# Interface mutations in a nanobody against a NifU N-terminal domain protein

The target is the NIF system FeS cluster assembly NifU N-terminal domain-containing protein from unclassified Candidatus Hydrogenedentes.

Target sequence: MNYGSGVEKWVSKAHARKELDRVDGCFEGVNPVCGDSLRFEVKITEGRITGLRWKGYGCPPTLAAAEIITTLAEEKKITELSDITFERIFSELPNLPETSRHAVELALEVFQKAIGNILEGRHCAVTKNLGKLQ

Starting nanobody, numbered sequentially along the chain: QVQLVESGGGLVQAGGSLRLSCAASGFTDFVWRMEWYRQAPGKEREGVAGVEYLGHGTRYADSVKGRFTISRDNAKNTVYLQMNSLKPEDTAVYYCNVLTVNDLLDPERYWGQGTQVTVSA

A model of the two together, with the target as the first chain:
Amino acid sequence: MNYGSGVEKWVSKAHARKELDRVDGCFEGVNPVCGDSLRFEVKITEGRITGLRWKGYGCPPTLAAAEIITTLAEEKKITELSDITFERIFSELPNLPETSRHAVELALEVFQKAIGNILEGRHCAVTKNLGKLQ
Amino acid sequence: QVQLVESGGGLVQAGGSLRLSCAASGFTDFVWRMEWYRQAPGKEREGVAGVEYLGHGTRYADSVKGRFTISRDNAKNTVYLQMNSLKPEDTAVYYCNVLTVNDLLDPERYWGQGTQVTVSA
Repeated sequence: MNYGSGVEKWVSKAHARKELDRVDGCFEGVNPVCGDSLRFEVKITEGRITGLRWKGYGCPPTLAAAEIITTLAEEKKITELSDITFERIFSELPNLPETSRHAVELALEVFQKAIGNILEGRHCAVTKNLGKLQ
Repeated sequence: QVQLVESGGGLVQAGGSLRLSCAASGFTDFVWRMEWYRQAPGKEREGVAGVEYLGHGTRYADSVKGRFTISRDNAKNTVYLQMNSLKPEDTAVYYCNVLTVNDLLDPERYWGQGTQVTVSA
């Protein structure tokens, strides 16, 4: 019913962002249980995330987690991401129900795989099969 | 000097379990991804499982889903592979692999020496 005031705060912030002028890597993930989808798009300049955007369909906690990640990660170097943890994101969403924890996990997975695509020299991928290790 | 030290291989009967470990030491670059690969005699090396830096987004080869579990301990810079319900077709040399990244976004891959897993009928 209620996802908590943190979710509402973060979702409202997301409405102001413009699309990136360049995308260096992206990834889209789908939660097979609830059908939520999330895509991250990343712009990298000299090892730094100079643009990070997401698009998604689904429940507010997924969108909130994506916006938290964007706020924490934008303008950081790839090597400076160690503080972007489940616990750090979850701390911004007080009173989030246990049934919504998967939203934070999905957002983290999609973010990490978008970065992974850049590191592997791959174009954007939409697949649950990225775990078929190359 | 960078090092990947694999352990936990051995001989086990079908239906048994093994836990592989791979400790990564001496790395000054950021270890983004840790993976397990395997190569059976007469076959090409194939990916088995992988995990990204924060332990989310674990992936598995279709042939091992539900039986194998990958995990990593960032404090020890170590990746594990719990192998349950082993079958003779799981017999292979298992290799640890890490993908690092530096400030110049210059990714590098490092491979372990491999550890033998043999599953007898």

All structures and outcomes here are computed predictions rather than measurements, and real binding may differ.

## The CDR loops and the surface around target T79

Trial 1. Were the binder to take on D103→V in CDR3, the predicted result would be a large loss of binding. In the starting design, D103 hydrogen bonds to T79 in a target loop. The valine side chain cannot make that bond, and the variant has no reliable placement on the target. Either the missing polar group or valine's branched, nonpolar shape could be responsible. The starting design remains the baseline.

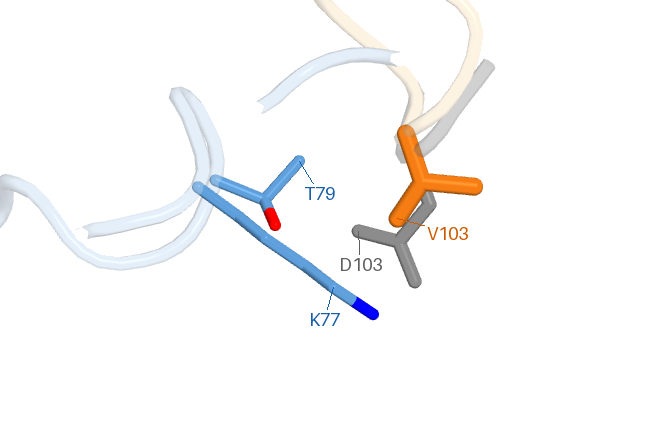
D103→V beside target K77 and T79, with the old side chain in gray, the new one in orange and target residues in blue. These views use one predicted model apiece and draw its polar contacts as dashes; a bond that most other predictions lack is treated as absent in the text.

Trial 2. Predicted affinity following L54→I in CDR2 and P107→L in CDR3 turns out higher. Binder L54 lies against target I84, T85 and Q112, with a backbone hydrogen bond to Q112, whereas I54 rests on target L81, F111 and Q112. Binder P107 only grazes target L119, while L107 settles against both L119 and E120.

The binder also shifts: its E52 gains a hydrogen bond to target Q112, and its W32, H56 and V101 lose contact with target L81, F86 and I78, respectively. A better fit to the target's nonpolar side chains may explain the gain, although neither mutation can be credited alone. Both enter the baseline.

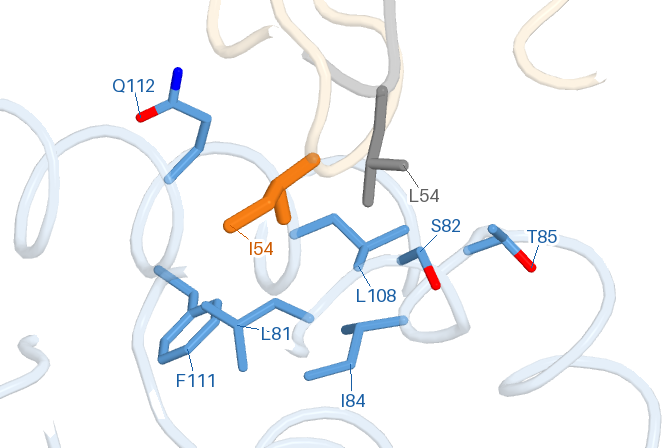
L54→I among target residues including L81, I84, T85, F111 and Q112.

Trial 3. Given F30→H in CDR1, the variant is expected to roughly equal the baseline in binding the target. Both rings lean on target T79, which suggests that this small, partly polar residue accepts a polar neighbor as readily as a hydrophobic one. The baseline keeps F30.

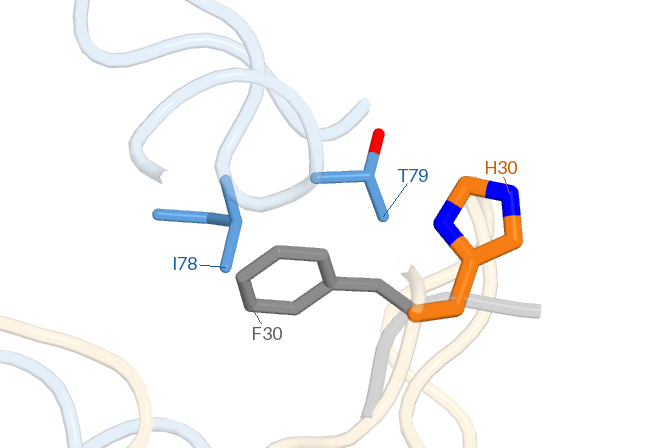
F30→H next to target I78 and T79.

Trial 4. D103→Y likely leaves complex formation essentially unaffected. In the current baseline, D103 forms a salt bridge with target K77 as well as the hydrogen bond to T79. Tyrosine makes no lasting target contact, but binder F30 now reaches target I78, binder W32 meets target G116, and binder Y53 hydrogen bonds to the backbone of target T79. These gains may offset the loss, so the aspartate's bonds appear not to be indispensable. The mutation is not adopted.

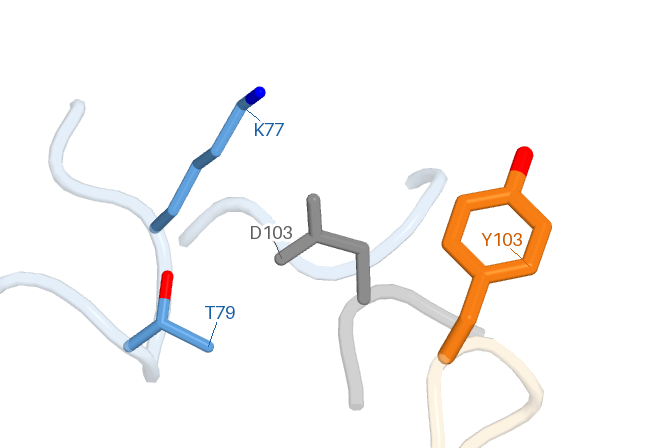
D103→Y with target K77 and T79.

Trial 5. Applied to the baseline, A49→P in the framework together with D103→V is predicted to strongly disfavor binding. Binder A49 has no stable contact with the target, D103 bonds to target K77 and T79, and the double mutant yields no dependable bound arrangement. Proline could distort the framework strand, but D103→V is already damaging alone in trial 1, so the proline's share is unknown. Neither is kept.

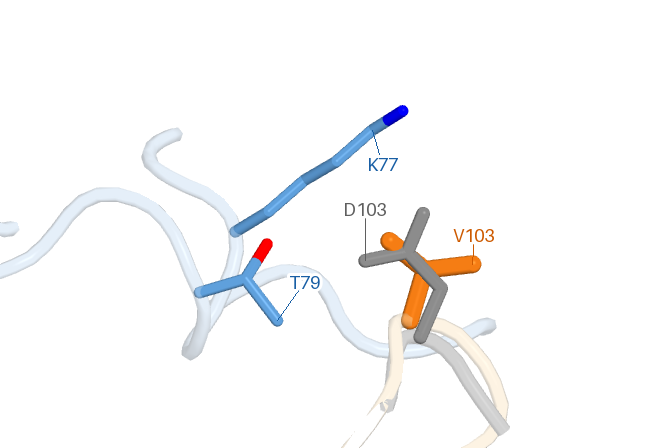
D103→V near target K77 and T79.

## CDR2 and the flanking loops

Trial 6. Were the binder to take on G55→I in CDR2, the expected result would be a loss of binding. The glycine only brushes target I84 and L108. Isoleucine lies along L108, E109 and Q112 of the target helix and makes a backbone hydrogen bond to Q112. These added contacts do not explain the decline. One possibility is that the loop needs a backbone shape that glycine adopts more easily than other residues. G55 stays.

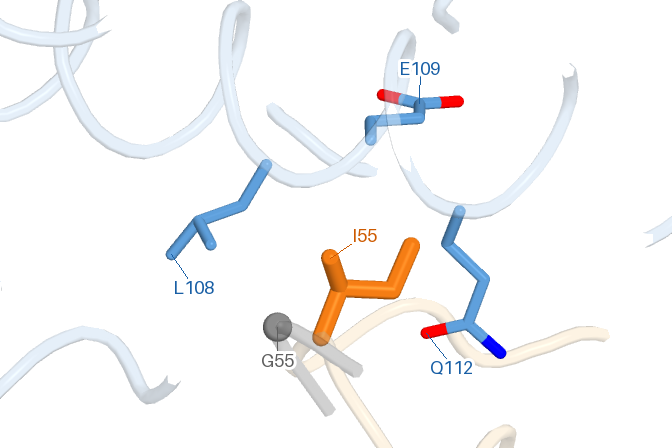
G55→I alongside target L108, E109 and Q112.

Trial 7. Computed affinity following G55→L turns out much lower. Glycine's light contact with target I84 and L108 gives way to a complex too uncertain for contacts to be assigned. Leucine and isoleucine branch at different points and both fare poorly, suggesting that the position needs small size or backbone freedom. The baseline is unchanged.

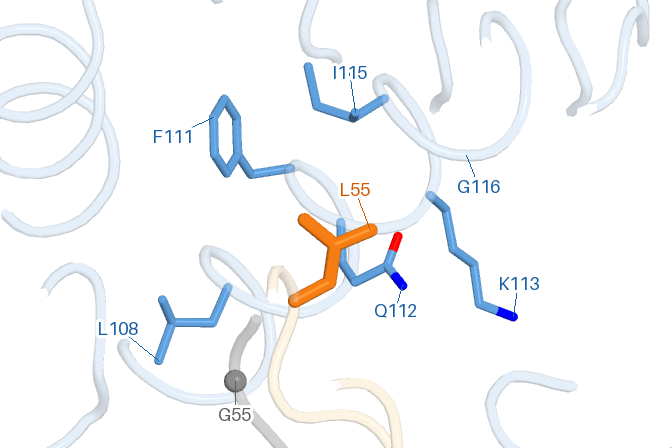
G55→L, with the variant laid onto the earlier design's pose, near target residues including L108, F111, Q112 and I115.

Trial 8. Given F30→A in CDR1 and Y53→F in CDR2, the variant is expected to surpass the baseline in binding the target. Alanine still touches target T79, so that contact requires no ring. Binder Y53 rests on target S82 and hydrogen bonds to its backbone, while phenylalanine, lacking the hydroxyl, only skims it. The contacts offer no clear reason for the improvement, and the effects of the two mutations cannot be separated. Both are carried forward.

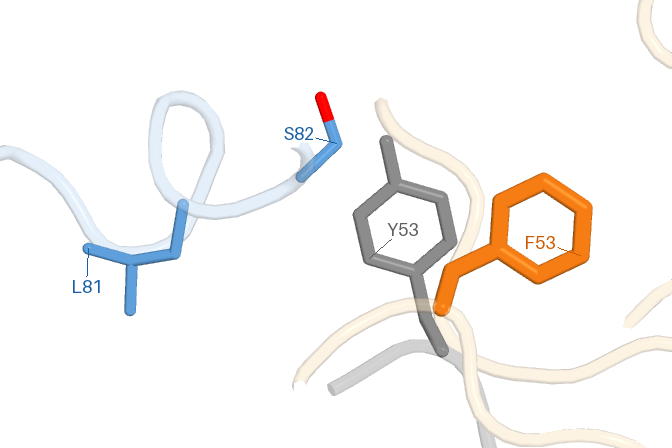
Y53→F beside target L81 and S82.

Trial 9. On this new baseline, D103→V likely disfavors complex formation by a wide margin. The salt bridge to target K77 and the hydrogen bond to T79 are replaced by glancing contacts with target E46, G47, K77 and T79. Tyrosine gives up the same bonds at little cost in trial 4, so their loss is probably only part of the explanation. Valine may also suit the loop or its charged surroundings poorly, without bringing compensating contacts. D103 is retained.

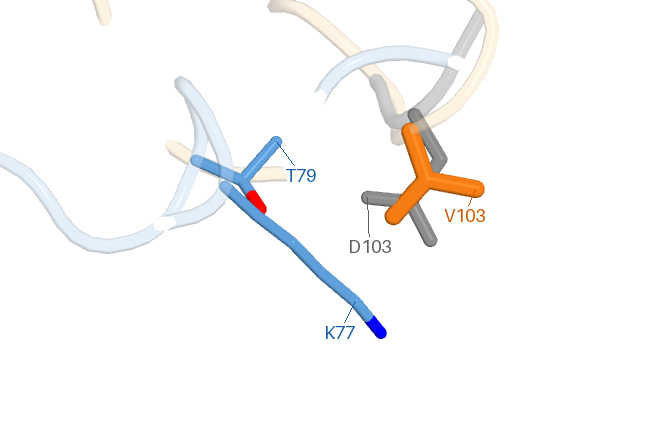
D103→V shown with target K77 and T79.

Trial 10. Applied to the baseline, I54→M is predicted to disfavor binding. Methionine keeps isoleucine's contacts with target F111 and Q112 but lets go of L81. Binder W32 and H56 also part from target Q112 and T85, respectively, and the backbone hydrogen bond between binder G55 and target I84 disappears. The compact, stiffer isoleucine may seat CDR2 better than a long, flexible side chain does. I54 stays.

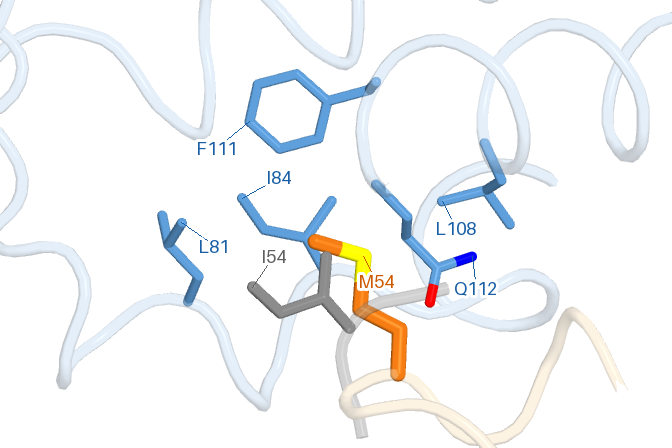
I54→M among target L81, I84, L108, F111 and Q112.

## The framework, CDR3 and the helical face around target Q112 and L119

Trial 11. Were the binder to take on V48→Q in the framework and L107→M in CDR3, the modelled result would be a severe loss of binding. In the baseline, V48 makes no persistent target contact and L107 sits against target L119. The variant cannot be placed with confidence. A polar residue at position 48 might unsettle the nanobody's core, or methionine might fit target L119 less well, and this trial cannot distinguish the two. Both are dropped.

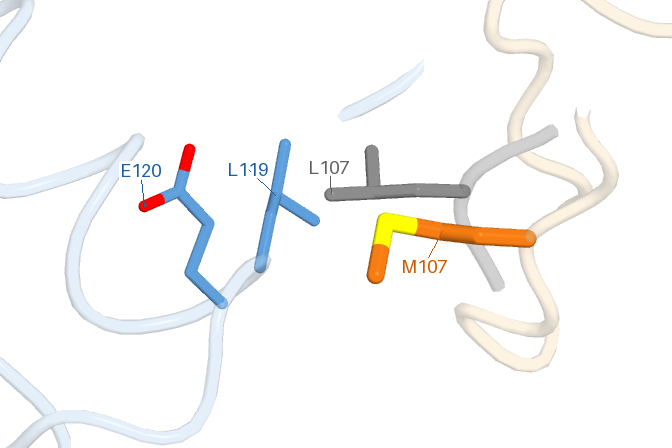
L107→M next to target L119 and E120.

Trial 12. Predicted affinity following V48→N and D103→Y turns out far lower. Binder V48 has no steady contact to lose, whereas replacing D103 removes the carboxylate that engages target K77 and T79. No trustworthy binding geometry emerges. Because D103→Y is tolerated on an earlier baseline, and trial 11 also puts an amide at position 48, suspicion falls on the framework change, although it is never tested alone. The baseline stands.

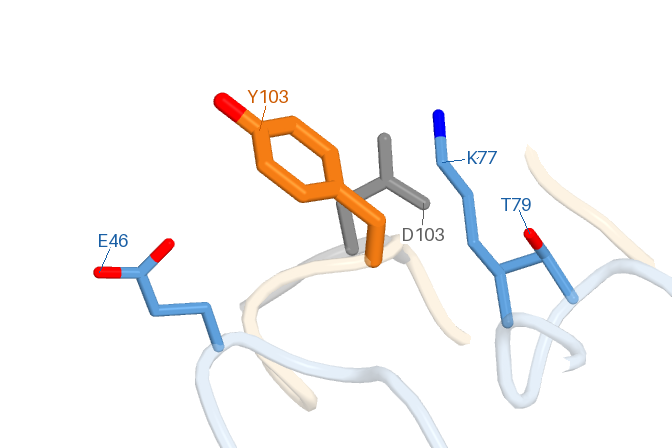
D103→Y near target E46, K77 and T79.

Trial 13. Given E52→I in CDR2, the variant is expected to fall short of the baseline in binding the target. Glutamate both touches and hydrogen bonds to target Q112, and isoleucine preserves only the packing. Binder W32 loses target Q112 and binder V101 loses target L119, although binder D103 gains packing against target K77. The amide of Q112 plausibly prefers a neighbor that can hydrogen bond to it. The mutation is not kept.

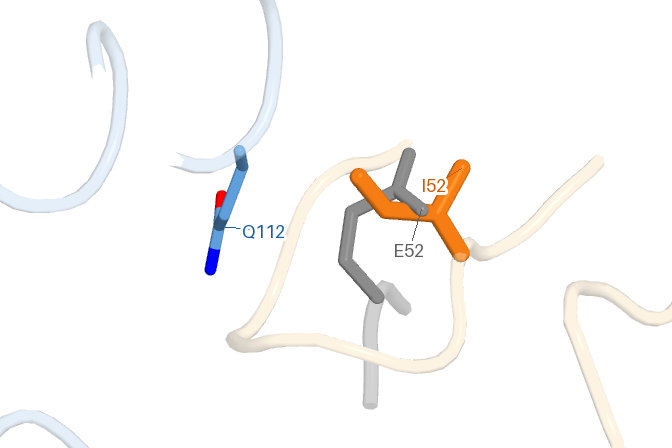
E52→I beside target Q112.

Trial 14. L107→F likely disfavors complex formation strongly. Leucine contacts target L119 in this baseline, and phenylalanine contacts both L119 and E120, so the contacts alone do not account for so large a drop. A broad, rigid ring may fit poorly beside target E120, which forms a salt bridge with binder R33 in the starting design. L107 remains.

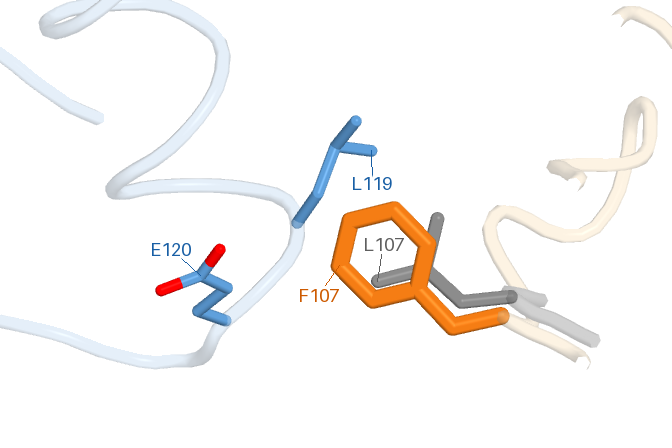
L107→F with target L119 and E120.

Trial 15. Applied to the baseline, E52→W is predicted to favor binding. Like glutamate, and unlike isoleucine, tryptophan both lies against target Q112 and hydrogen bonds to it. A glutamine amide can donate to a carboxylate or accept from an indole NH, so either residue can be its partner.

The surrounding contacts also rearrange. Binder W32 gains a hydrogen bond to target E120, and binder H56 meets target E105 and L108. Binder I54 leaves target F111 and Q112, and binder G55 loses its backbone bond to target I84. The benefit may come from preserving the Q112 bond while engaging more of the helix. W52 joins the baseline.

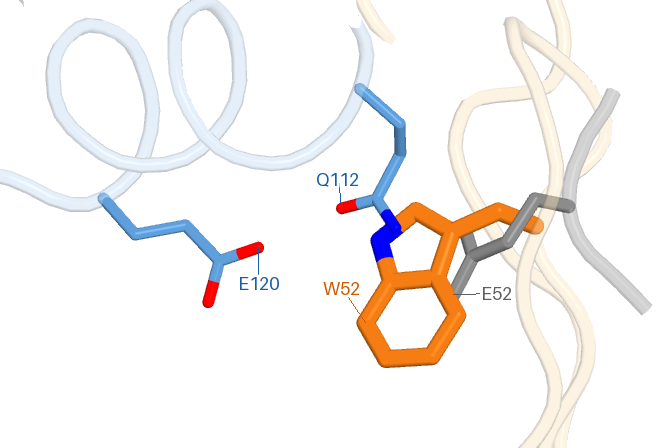
E52→W with target Q112 and E120.

Trial 16. Were the binder to take on V51→I in CDR2, the expected result would be no appreciable change in binding. Neither residue makes sustained contact with the target, and the extra methylene group is presumably absorbed within the nanobody. V51 is kept.

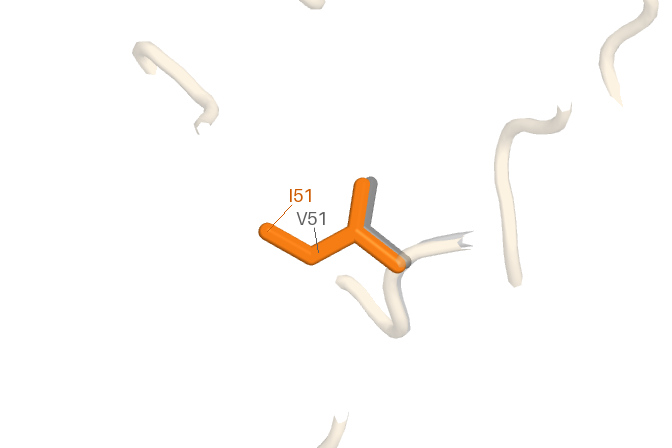
V51→I, with no target residue close enough to be drawn.

Trial 17. Modelled affinity following L104→S in CDR3 turns out about unchanged. Although the position adjoins binder D103, neither leucine nor serine engages the target consistently, which may be why a marked change in size and polarity matters so little. The mutation is not carried forward.

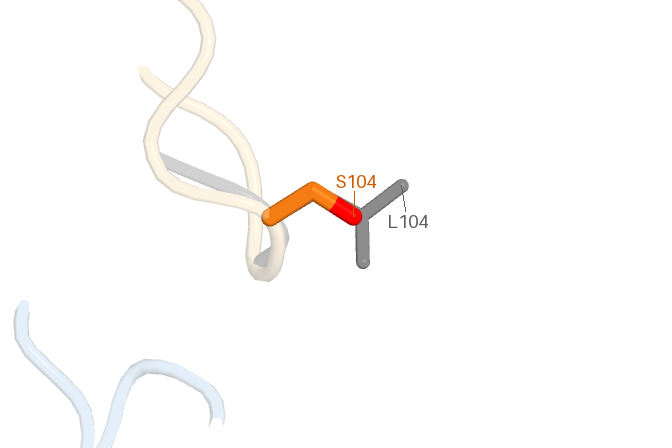
L104→S, with no target residue near enough to appear.

## The assembled interface

The best design is the variant from trial 15, which carries F30→A, E52→W, Y53→F, L54→I and P107→L. It is predicted to bind far better than the starting nanobody, and its interface is modelled with moderate confidence.

Final sequence: QVQLVESGGGLVQAGGSLRLSCAASGFTDAVWRMEWYRQAPGKEREGVAGVWFIGHGTRYADSVKGRFTISRDNAKNTVYLQMNSLKPEDTAVYYCNVLTVNDLLDLERYWGQGTQVTVSA

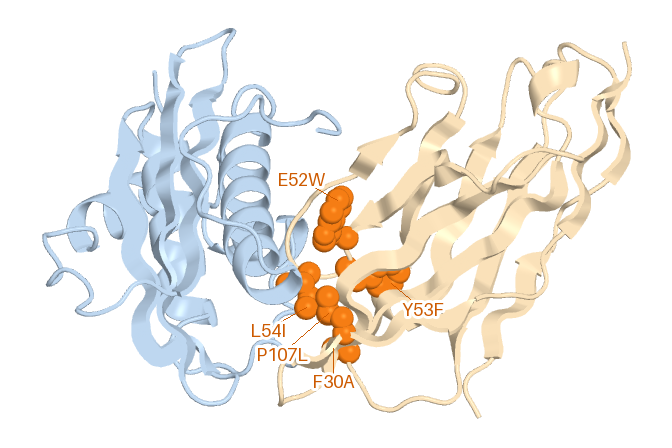
The whole final complex, with the target in pale blue, the binder in pale orange and the side chains that differ from the start as orange spheres.

The predictions favor a binder that covers the target's helical face from E105 to E120 and holds the neighboring loop from K77 to S82. Binder W32 spreads a large aromatic surface over target Q112, I115, G116 and L119, while binder R33 supplies a positive charge for target E120. Binder position 52 does best with a side chain that both packs and hydrogen bonds at target Q112, with tryptophan the best of those tried. Binder H56 extends coverage to target E105 and L108, and the aliphatic V101, L105 and L107 of CDR3 gather around target L119.

Along the loop, the favored design places a branched hydrophobic residue, I54, against target L81 and S82, and an acidic one, D103, against target K77 and T79. Binder A30 and F53 are favored as a pair, and binder positions 51 and 104 tolerate the changes tried without benefit.

The predictions argue against giving the binder valine at 103, bulky aliphatic residues in place of G55, methionine at 54, isoleucine at 52 or phenylalanine at 107. Polar residues at framework position 48, proline at 49 and methionine at 107 are also suspect, though they appear only in double mutants. Extra contact alone is a poor guide, since larger side chains at 55 and 107 can touch more of the target and still lower predicted binding.